The target is a NUDIX hydrolase from Ferrovibrio terrae: MKTWRVRDRKLLYSTPRITLYRETVELPDGRIVDDYEQFDMKDFAIIFAQTTDGRVICERQYKHGLRKETLTLPGGQIEDGEDPLMAAQRELLEETGYSSGDWRPLGRFKTHANQGGATVYYFEARHCRLTAAPASGDLEDIQIELFPGAAVTAAARNGEFGVVADLAAIMLATMGNS

The starting minibinder: MSLREVMRRLTSPDGEARRAAMEQLAREHDAGGVSALILLLVYKGYHDQAREFLAVAIARFGPDEDLIRRVRKAIAQ

A model of the two together, with the target as the first chain:
Amino acid sequence: MKTWRVRDRKLLYSTPRITLYRETVELPDGRIVDDYEQFDMKDFAIIFAQTTDGRVICERQYKHGLRKETLTLPGGQIEDGEDPLMAAQRELLEETGYSSGDWRPLGRFKTHANQGGATVYYFEARHCRLTAAPASGDLEDIQIELFPGAAVTAAARNGEFGVVADLAAIMLATMGNS
Amino acid sequence: MSLREVMRRLTSPDGEARRAAMEQLAREHDAGGVSALILLLVYKGYHDQAREFLAVAIARFGPDEDLIRRVRKAIAQ
Repeated sequence: MKTWRVRDRKLLYSTPRITLYRETVELPDGRIVDDYEQFDMKDFAIIFAQTTDGRVICERQYKHGLRKETLTLPGGQIEDGEDPLMAAQRELLEETGYSSGDWRPLGRFKTHANQGGATVYYFEARHCRLTAAPASGDLEDIQIELFPGAAVTAAARNGEFGVVADLAAIMLATMGNS
Repeated sequence: MSLREVMRRLTSPDGEARRAAMEQLAREHDAGGVSALILLLVYKGYHDQAREFLAVAIARFGPDEDLIRRVRKAIAQ
């Protein structure tokens, strides 16, 4: 196992959305790199959610990082101390009004191999039912769209999901199912 | 009914109205839907109401040990 040793870590910048550090790291061969940036963002969950008739619950919304509207899967930030599954259930209900009693974890992954970033937690929710109309106040720009499974796969291949984390969720949910 | 209105009824200061809403929602929805509402009450800080609704859910659907454990842990921090 060839690991790097963190000799020092200096806080450069911190807001509620992002924290940036500069590390001094020692490489396995003894070389020192004294300006290796690392950053943290809030962890988040993404849900591949299917209705009782098998359609996939998708969202159309503006994503400022893309500077445009895109298809997304339901998801959101995991709060400090919050169980990732509870966060996923909460976000699905709040954003879409759907709920499920049938959840399966699909895995957890880092967003940035070298710089860290966030951990994304993936879940599948099956047999989702509409429990309440979603609260439309501050989130009125999210449009819910229900897609047959084949249409979701086609949309993913055609680049209609503009965020890589959503593509990973679709792949994880569909590659082992048959 | 909107999620805002559902939450307003579940958090009513009128205990009788609140219990009636909880029982009505337990009749109208399955265990998964009621569980999601209970978890939302916990998240919003309505811990007493979450405990009340959990009791209604247990009476209607039977105990769900995972839900009970998660609700208790979240309330206790």

All structures and outcomes here come from a prediction model, and real binding may differ.

Q: Binder S2, in the opening loop, only grazes target A132 and A133. What does S2A do?

A: The mutant is level with the starting design, which remains the running best. Alanine touches target A135, apparently too minor a contact to matter.

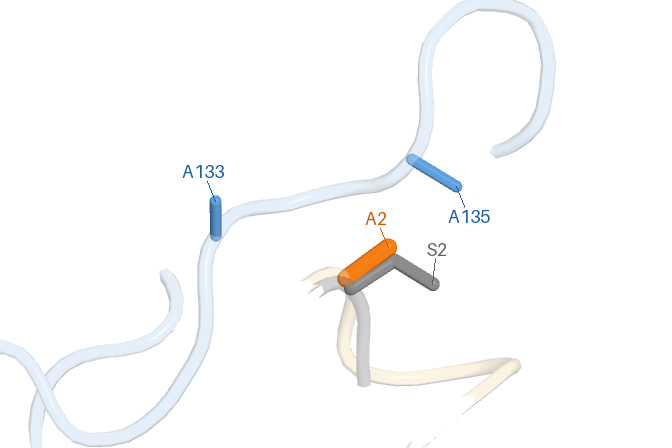
S2A near target A133 and A135, with the old side chain gray, the new one orange and target residues blue. Dashes in these pictures mark polar contacts in a single prediction; some don't hold up in repeat predictions, and the text doesn't count them.

Q: Binder loop residue H29 rests on target T131 and hydrogen-bonds to its backbone, while L67, in helix 5, has no stable contact. How do H29K and L67F fare together?

A: They outperform the running best in silico and are carried forward. K29 keeps both interactions, and F67 forms nothing lasting. Elsewhere, binder A36 and L37 reach target L93, and binder R4 pairs with target D138. These gains may help, but neither substitution can be credited alone.

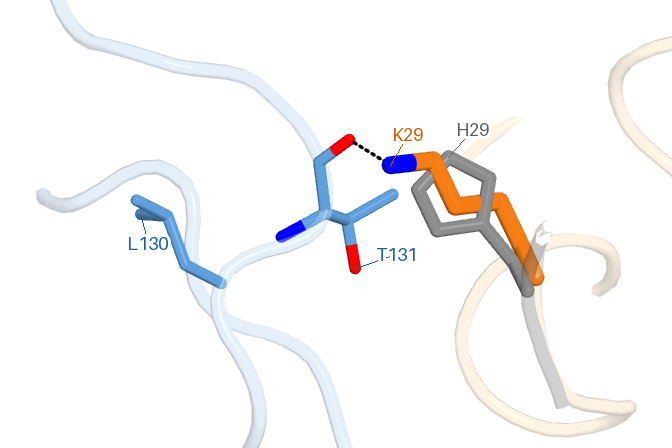
H29K beside target L130 and T131.

Q: In binder helix 3, L39 lies against target M86 and Q89. What follows from L39A?

A: This mutant is superior by the score and becomes the running best. Alanine retains only M86, but binder V42 now meets M86 too, and binder R70 reaches target L85. A smaller side chain probably lets the helices settle together more comfortably.

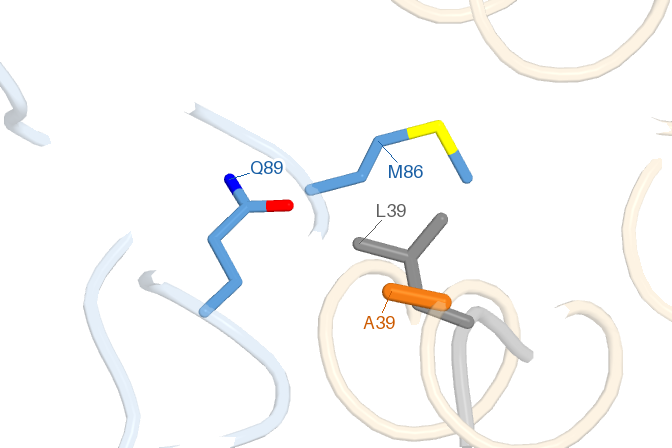
L39A with target M86 and Q89.

Q: Binder Y43, further along helix 3, leans on target E79 and R90. How does Y43K compare?

A: It underperforms in silico. Lysine keeps both contacts and forms a salt bridge with target E94, but puts a positive charge near R90. That repulsion, plus a lost salt bridge between binder D30 and target R129, may outweigh the gain.

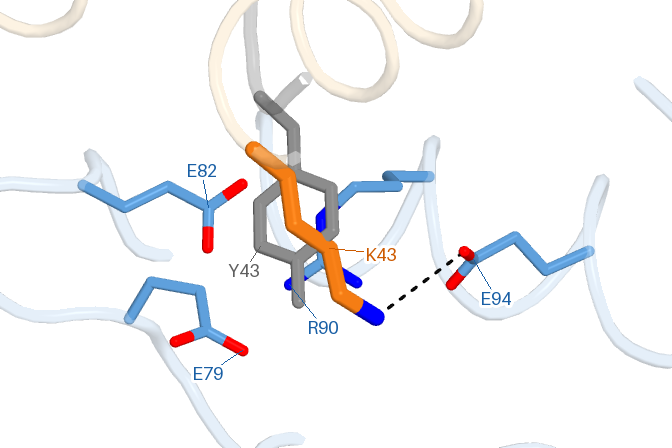
Y43K among target E79, E82, R90 and E94.

Q: In binder helix 3, the G33 backbone hydrogen-bonds to target S99, and S35 brushes target Q89. What happens with G33A and S35D?

A: The pair is far inferior by the score. A33 touches target T131 in place of the S99 bond, while D35 still only skims Q89. The lost bond or the added charge could be responsible; this mutant cannot separate them.

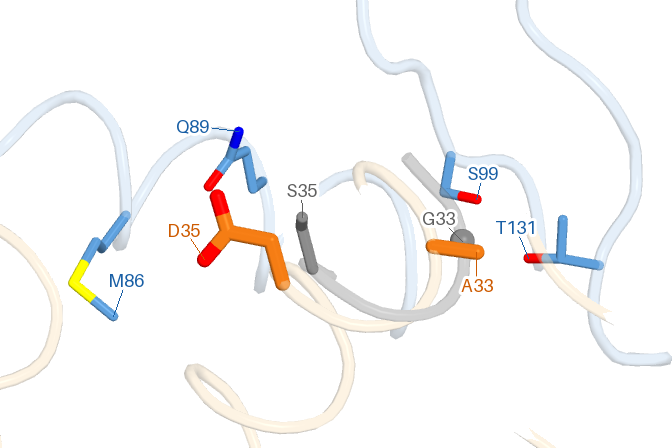
G33A and S35D with target M86, Q89, S99 and T131.

Q: And if binder G33, with its backbone bond to target S99, undergoes G33N alone?

A: The result is a tie in silico, so glycine stays. Asparagine hydrogen-bonds to target S99 and T131 and sits against T131, displacing some contact from binder K29. The position can evidently hold a larger residue, perhaps provided the link to S99 survives.

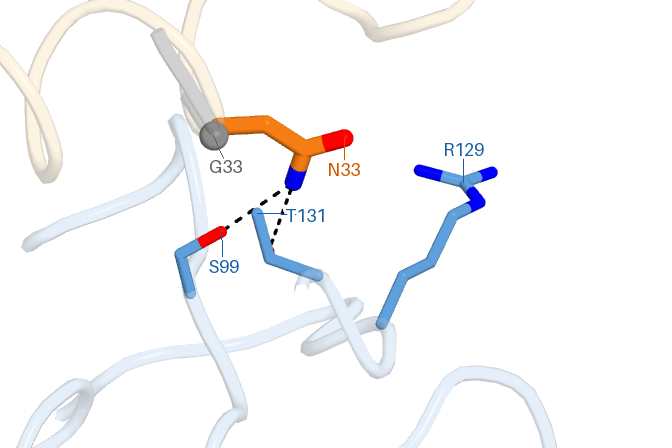
G33N near target S99, R129 and T131.

Q: Binder V71, in helix 5, has only glancing contact with target M86. What comes of V71W?

A: By the score, little changes, and the running best stands. Tryptophan lies against M86, but binder V42 loses its own contact there. The ring seems to redistribute packing without improving it.

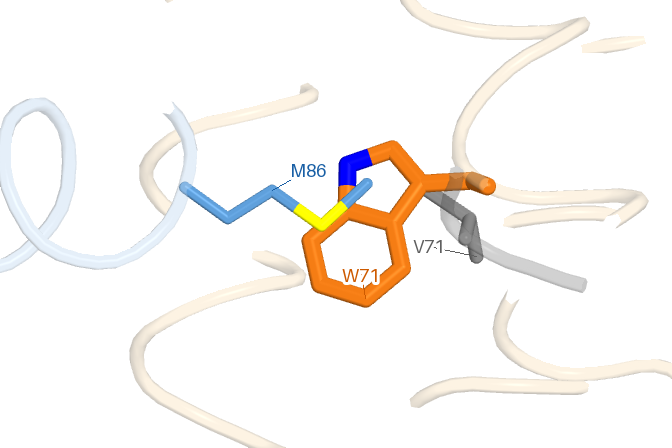
V71W next to target M86.

Q: Binder L3, in helix 1, nestles against target L93, E94 and A132. What is the effect of L3E?

A: The mutant underperforms badly in silico. The model cannot place the binder reliably, so no new contacts can be read. A carboxylate probably suits neither the nonpolar L93 and A132 nor the acidic E94.

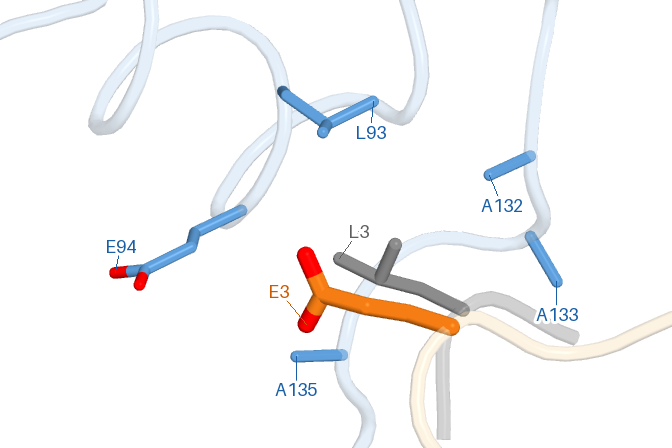
L3E with target L93, E94, A132, A133 and A135.

Q: Binder A39 touches target M86 from helix 3. Where does A39V rank?

A: It is inferior by the score, and by a wide margin. Valine touches M86 and target R90, but binder V42 loses M86 and binder G33 loses its bond to target S99. As leucine also trailed alanine, space looks tight here, and valine's branch near the backbone may be especially awkward in a helix.

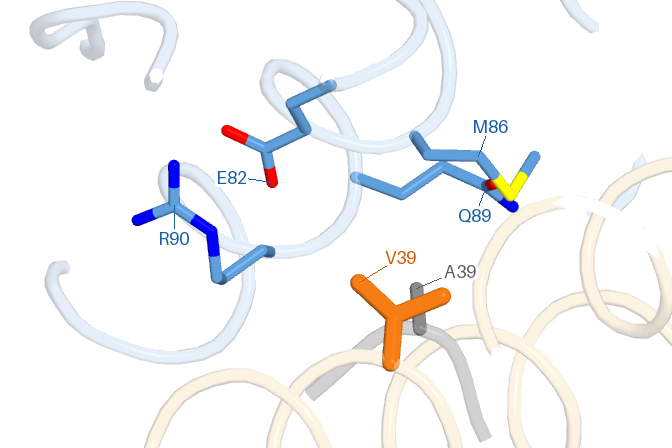
A39V among target E82, M86, Q89 and R90.

Q: From helix 5, binder R70 lies along target D83, L85 and M86 and forms a salt bridge with D83. How does R70K do?

A: In silico, it underperforms the running best. Lysine holds only L85, and the salt bridge disappears. Positive charge alone seems insufficient without arginine's reach and broad guanidinium group.

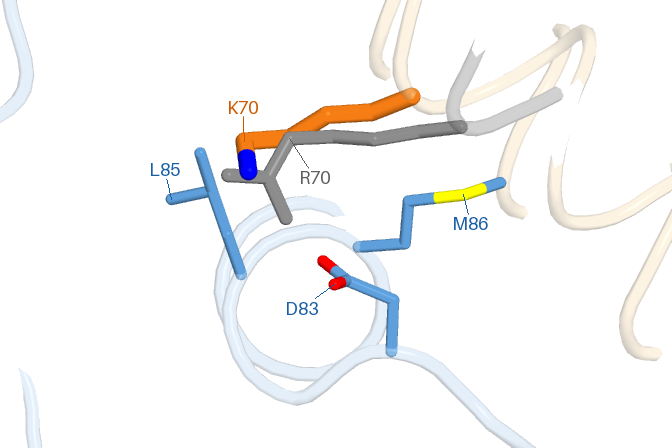
R70K facing target D83, L85 and M86.

Q: Binder A74, also in helix 5, contacts target M86. What does A74I bring?

A: The mutant is inferior by the score. Isoleucine touches target D83 as well as M86, but the binder's D30 and G33 lose their bonds to target R129 and S99. The added bulk may nudge the binder away from those distant partners.

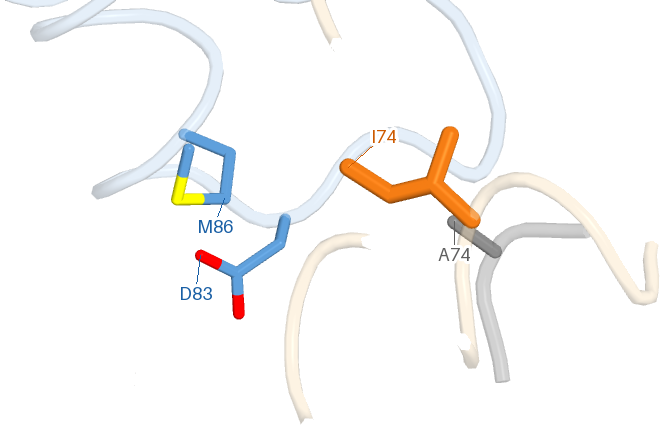
A74I beside target D83 and M86.

Q: What if R70A replaces the binder arginine that spans target D83, L85 and M86?

A: This mutant heavily underperforms the running best in silico. Alanine scarcely reaches D83 and M86. Losing both the salt bridge and the packing likely explains why the drop exceeds that with lysine.

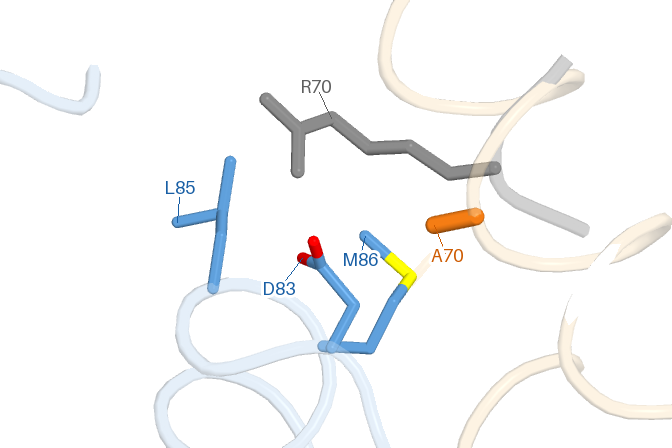
R70A with target D83, L85 and M86.

Q: Binder L3 sits against target L93, E94 and A132. How does L3F perform?

A: By the score, phenylalanine is inferior. It keeps E94 and A132, with a backbone hydrogen bond to target A133, but misses L93. The site appears to select for leucine's shape as well as its hydrophobicity.

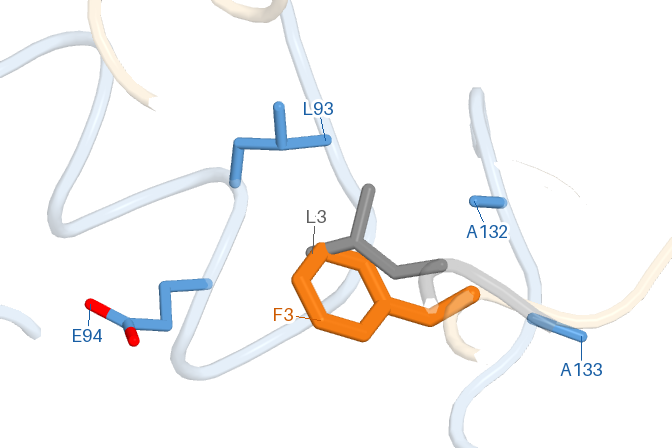
L3F near target L93, E94, A132 and A133.

Q: In the running best, binder R4 in helix 1 has no persistent contact, and F67 in helix 5 just brushes target Q89. What do R4E and F67A do?

A: Together they underperform sharply in silico. Neither new residue engages the target steadily, and binder R70 loses its salt bridge with target D83. Direct contacts do not explain this. Charge reversal near target D138 or weakened support for helix 5 might, but neither is isolated.

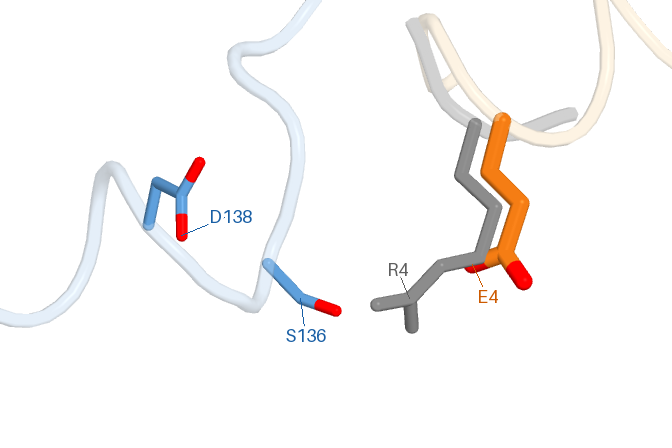
R4E near target S136 and D138.

Q: What about L3P, at the binder leucine that meets target L93, E94 and A132?

A: It proves far inferior by the score. Proline reaches only A132, and binder R70 slips off target M86. The short ring probably cannot fill leucine's place, and proline has no backbone NH to donate a hydrogen bond.

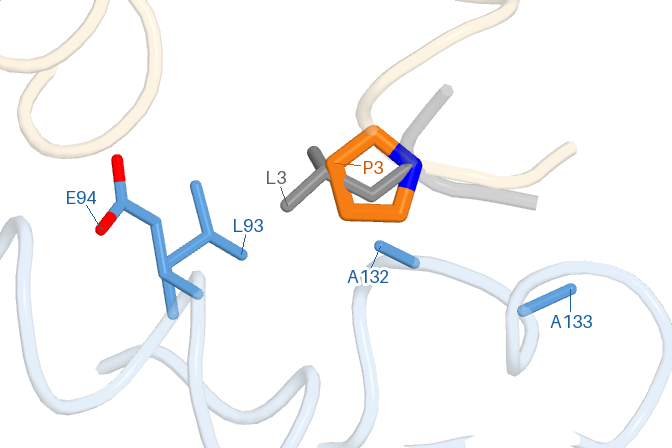
L3P with target L93, E94, A132 and A133.

Q: Binder Y43 meets target E79 and R90, while binder R70 covers target D83, L85 and M86. How do Y43F and R70V fare?

A: The mutant underperforms by a large margin in silico. The binder shifts position, and neither new residue has a stable contact. Losing arginine is a plausible cause, given the other substitutions at 70, but a role for the tyrosine hydroxyl cannot be excluded.

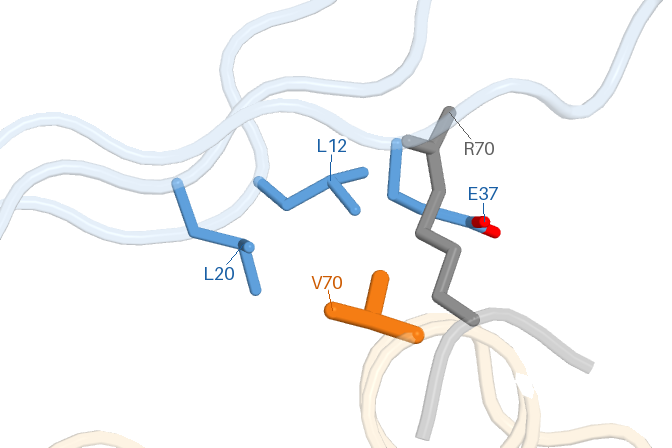
R70V with target L12, L20 and E37, the old binder superimposed on the new pose.

Q: Binder L37, in helix 3, rests against target L93. What results from L37F?

A: The mutant is superior by the score and takes over as the running best. Phenylalanine keeps L93 and adds target T131 and A132, although binder A74 loses target M86. The ring likely fills the space between the target's helix and its neighboring loop more completely.

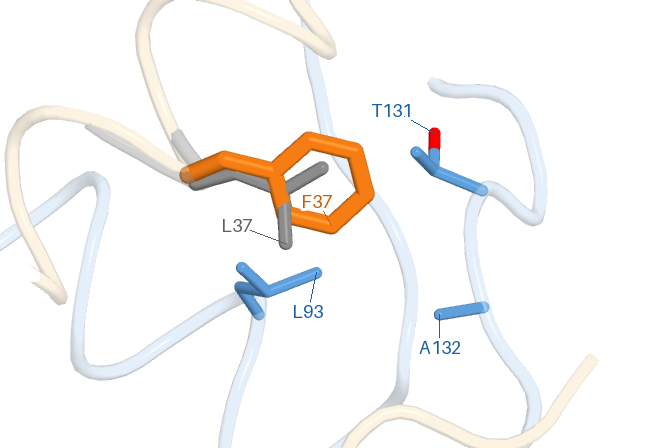
L37F with target L93, T131 and A132.

Q: Binder A39 touches target M86, and Q77, at the binder's tail, touches target G81. What happens with A39R and Q77N?

A: They underperform severely in silico, leaving no dependable placement of the binder. A bulky arginine would fit the pattern of crowding at 39, though Q77N may contribute.

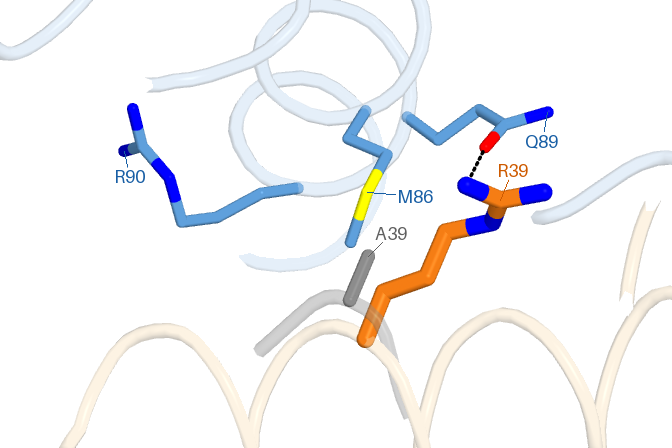
A39R near target M86, Q89 and R90.

The overall best carries H29K, L37F, L39A and L67F. It far outperforms the starting design in silico, and its interface is predicted with confidence.

Its sequence: MSLREVMRRLTSPDGEARRAAMEQLAREKDAGGVSAFIALLVYKGYHDQAREFLAVAIARFGPDEDFIRRVRKAIAQ

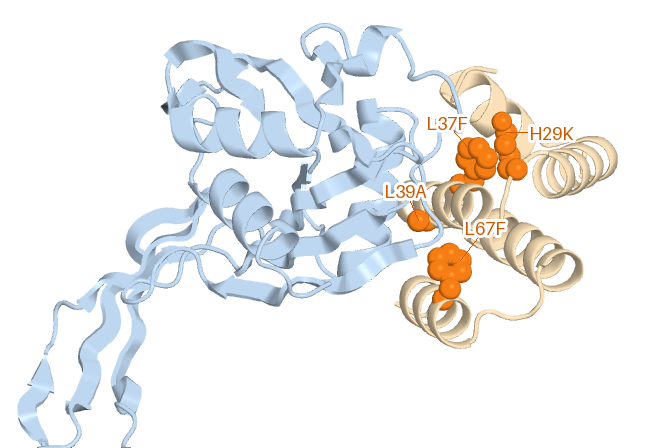
The final complex, with the target pale blue, the binder pale orange and side chains that differ from the start as orange spheres.

The predictions favor a binder that covers two nonpolar patches. Around target L93 and A132, they prefer leucine at binder position 3 and phenylalanine at 37. Around target M86, they prefer alanine at binder positions 39 and 74, with V42 and V71 completing the contact. Arginine at binder position 70 supplies both packing and a salt bridge to target D83, and tyrosine at 43 suits target E79 and R90. At the edge, binder M1 and L3 hydrogen-bond to the backbone of target A133 and K29 to that of T131, while binder D30 pairs with target R129.

The predictions disfavor glutamate, proline or phenylalanine at binder position 3, extra bulk at 39 or 74, lysine at 43 and shorter side chains at 70. A new contact appears worthwhile only when the main existing ones stay in place.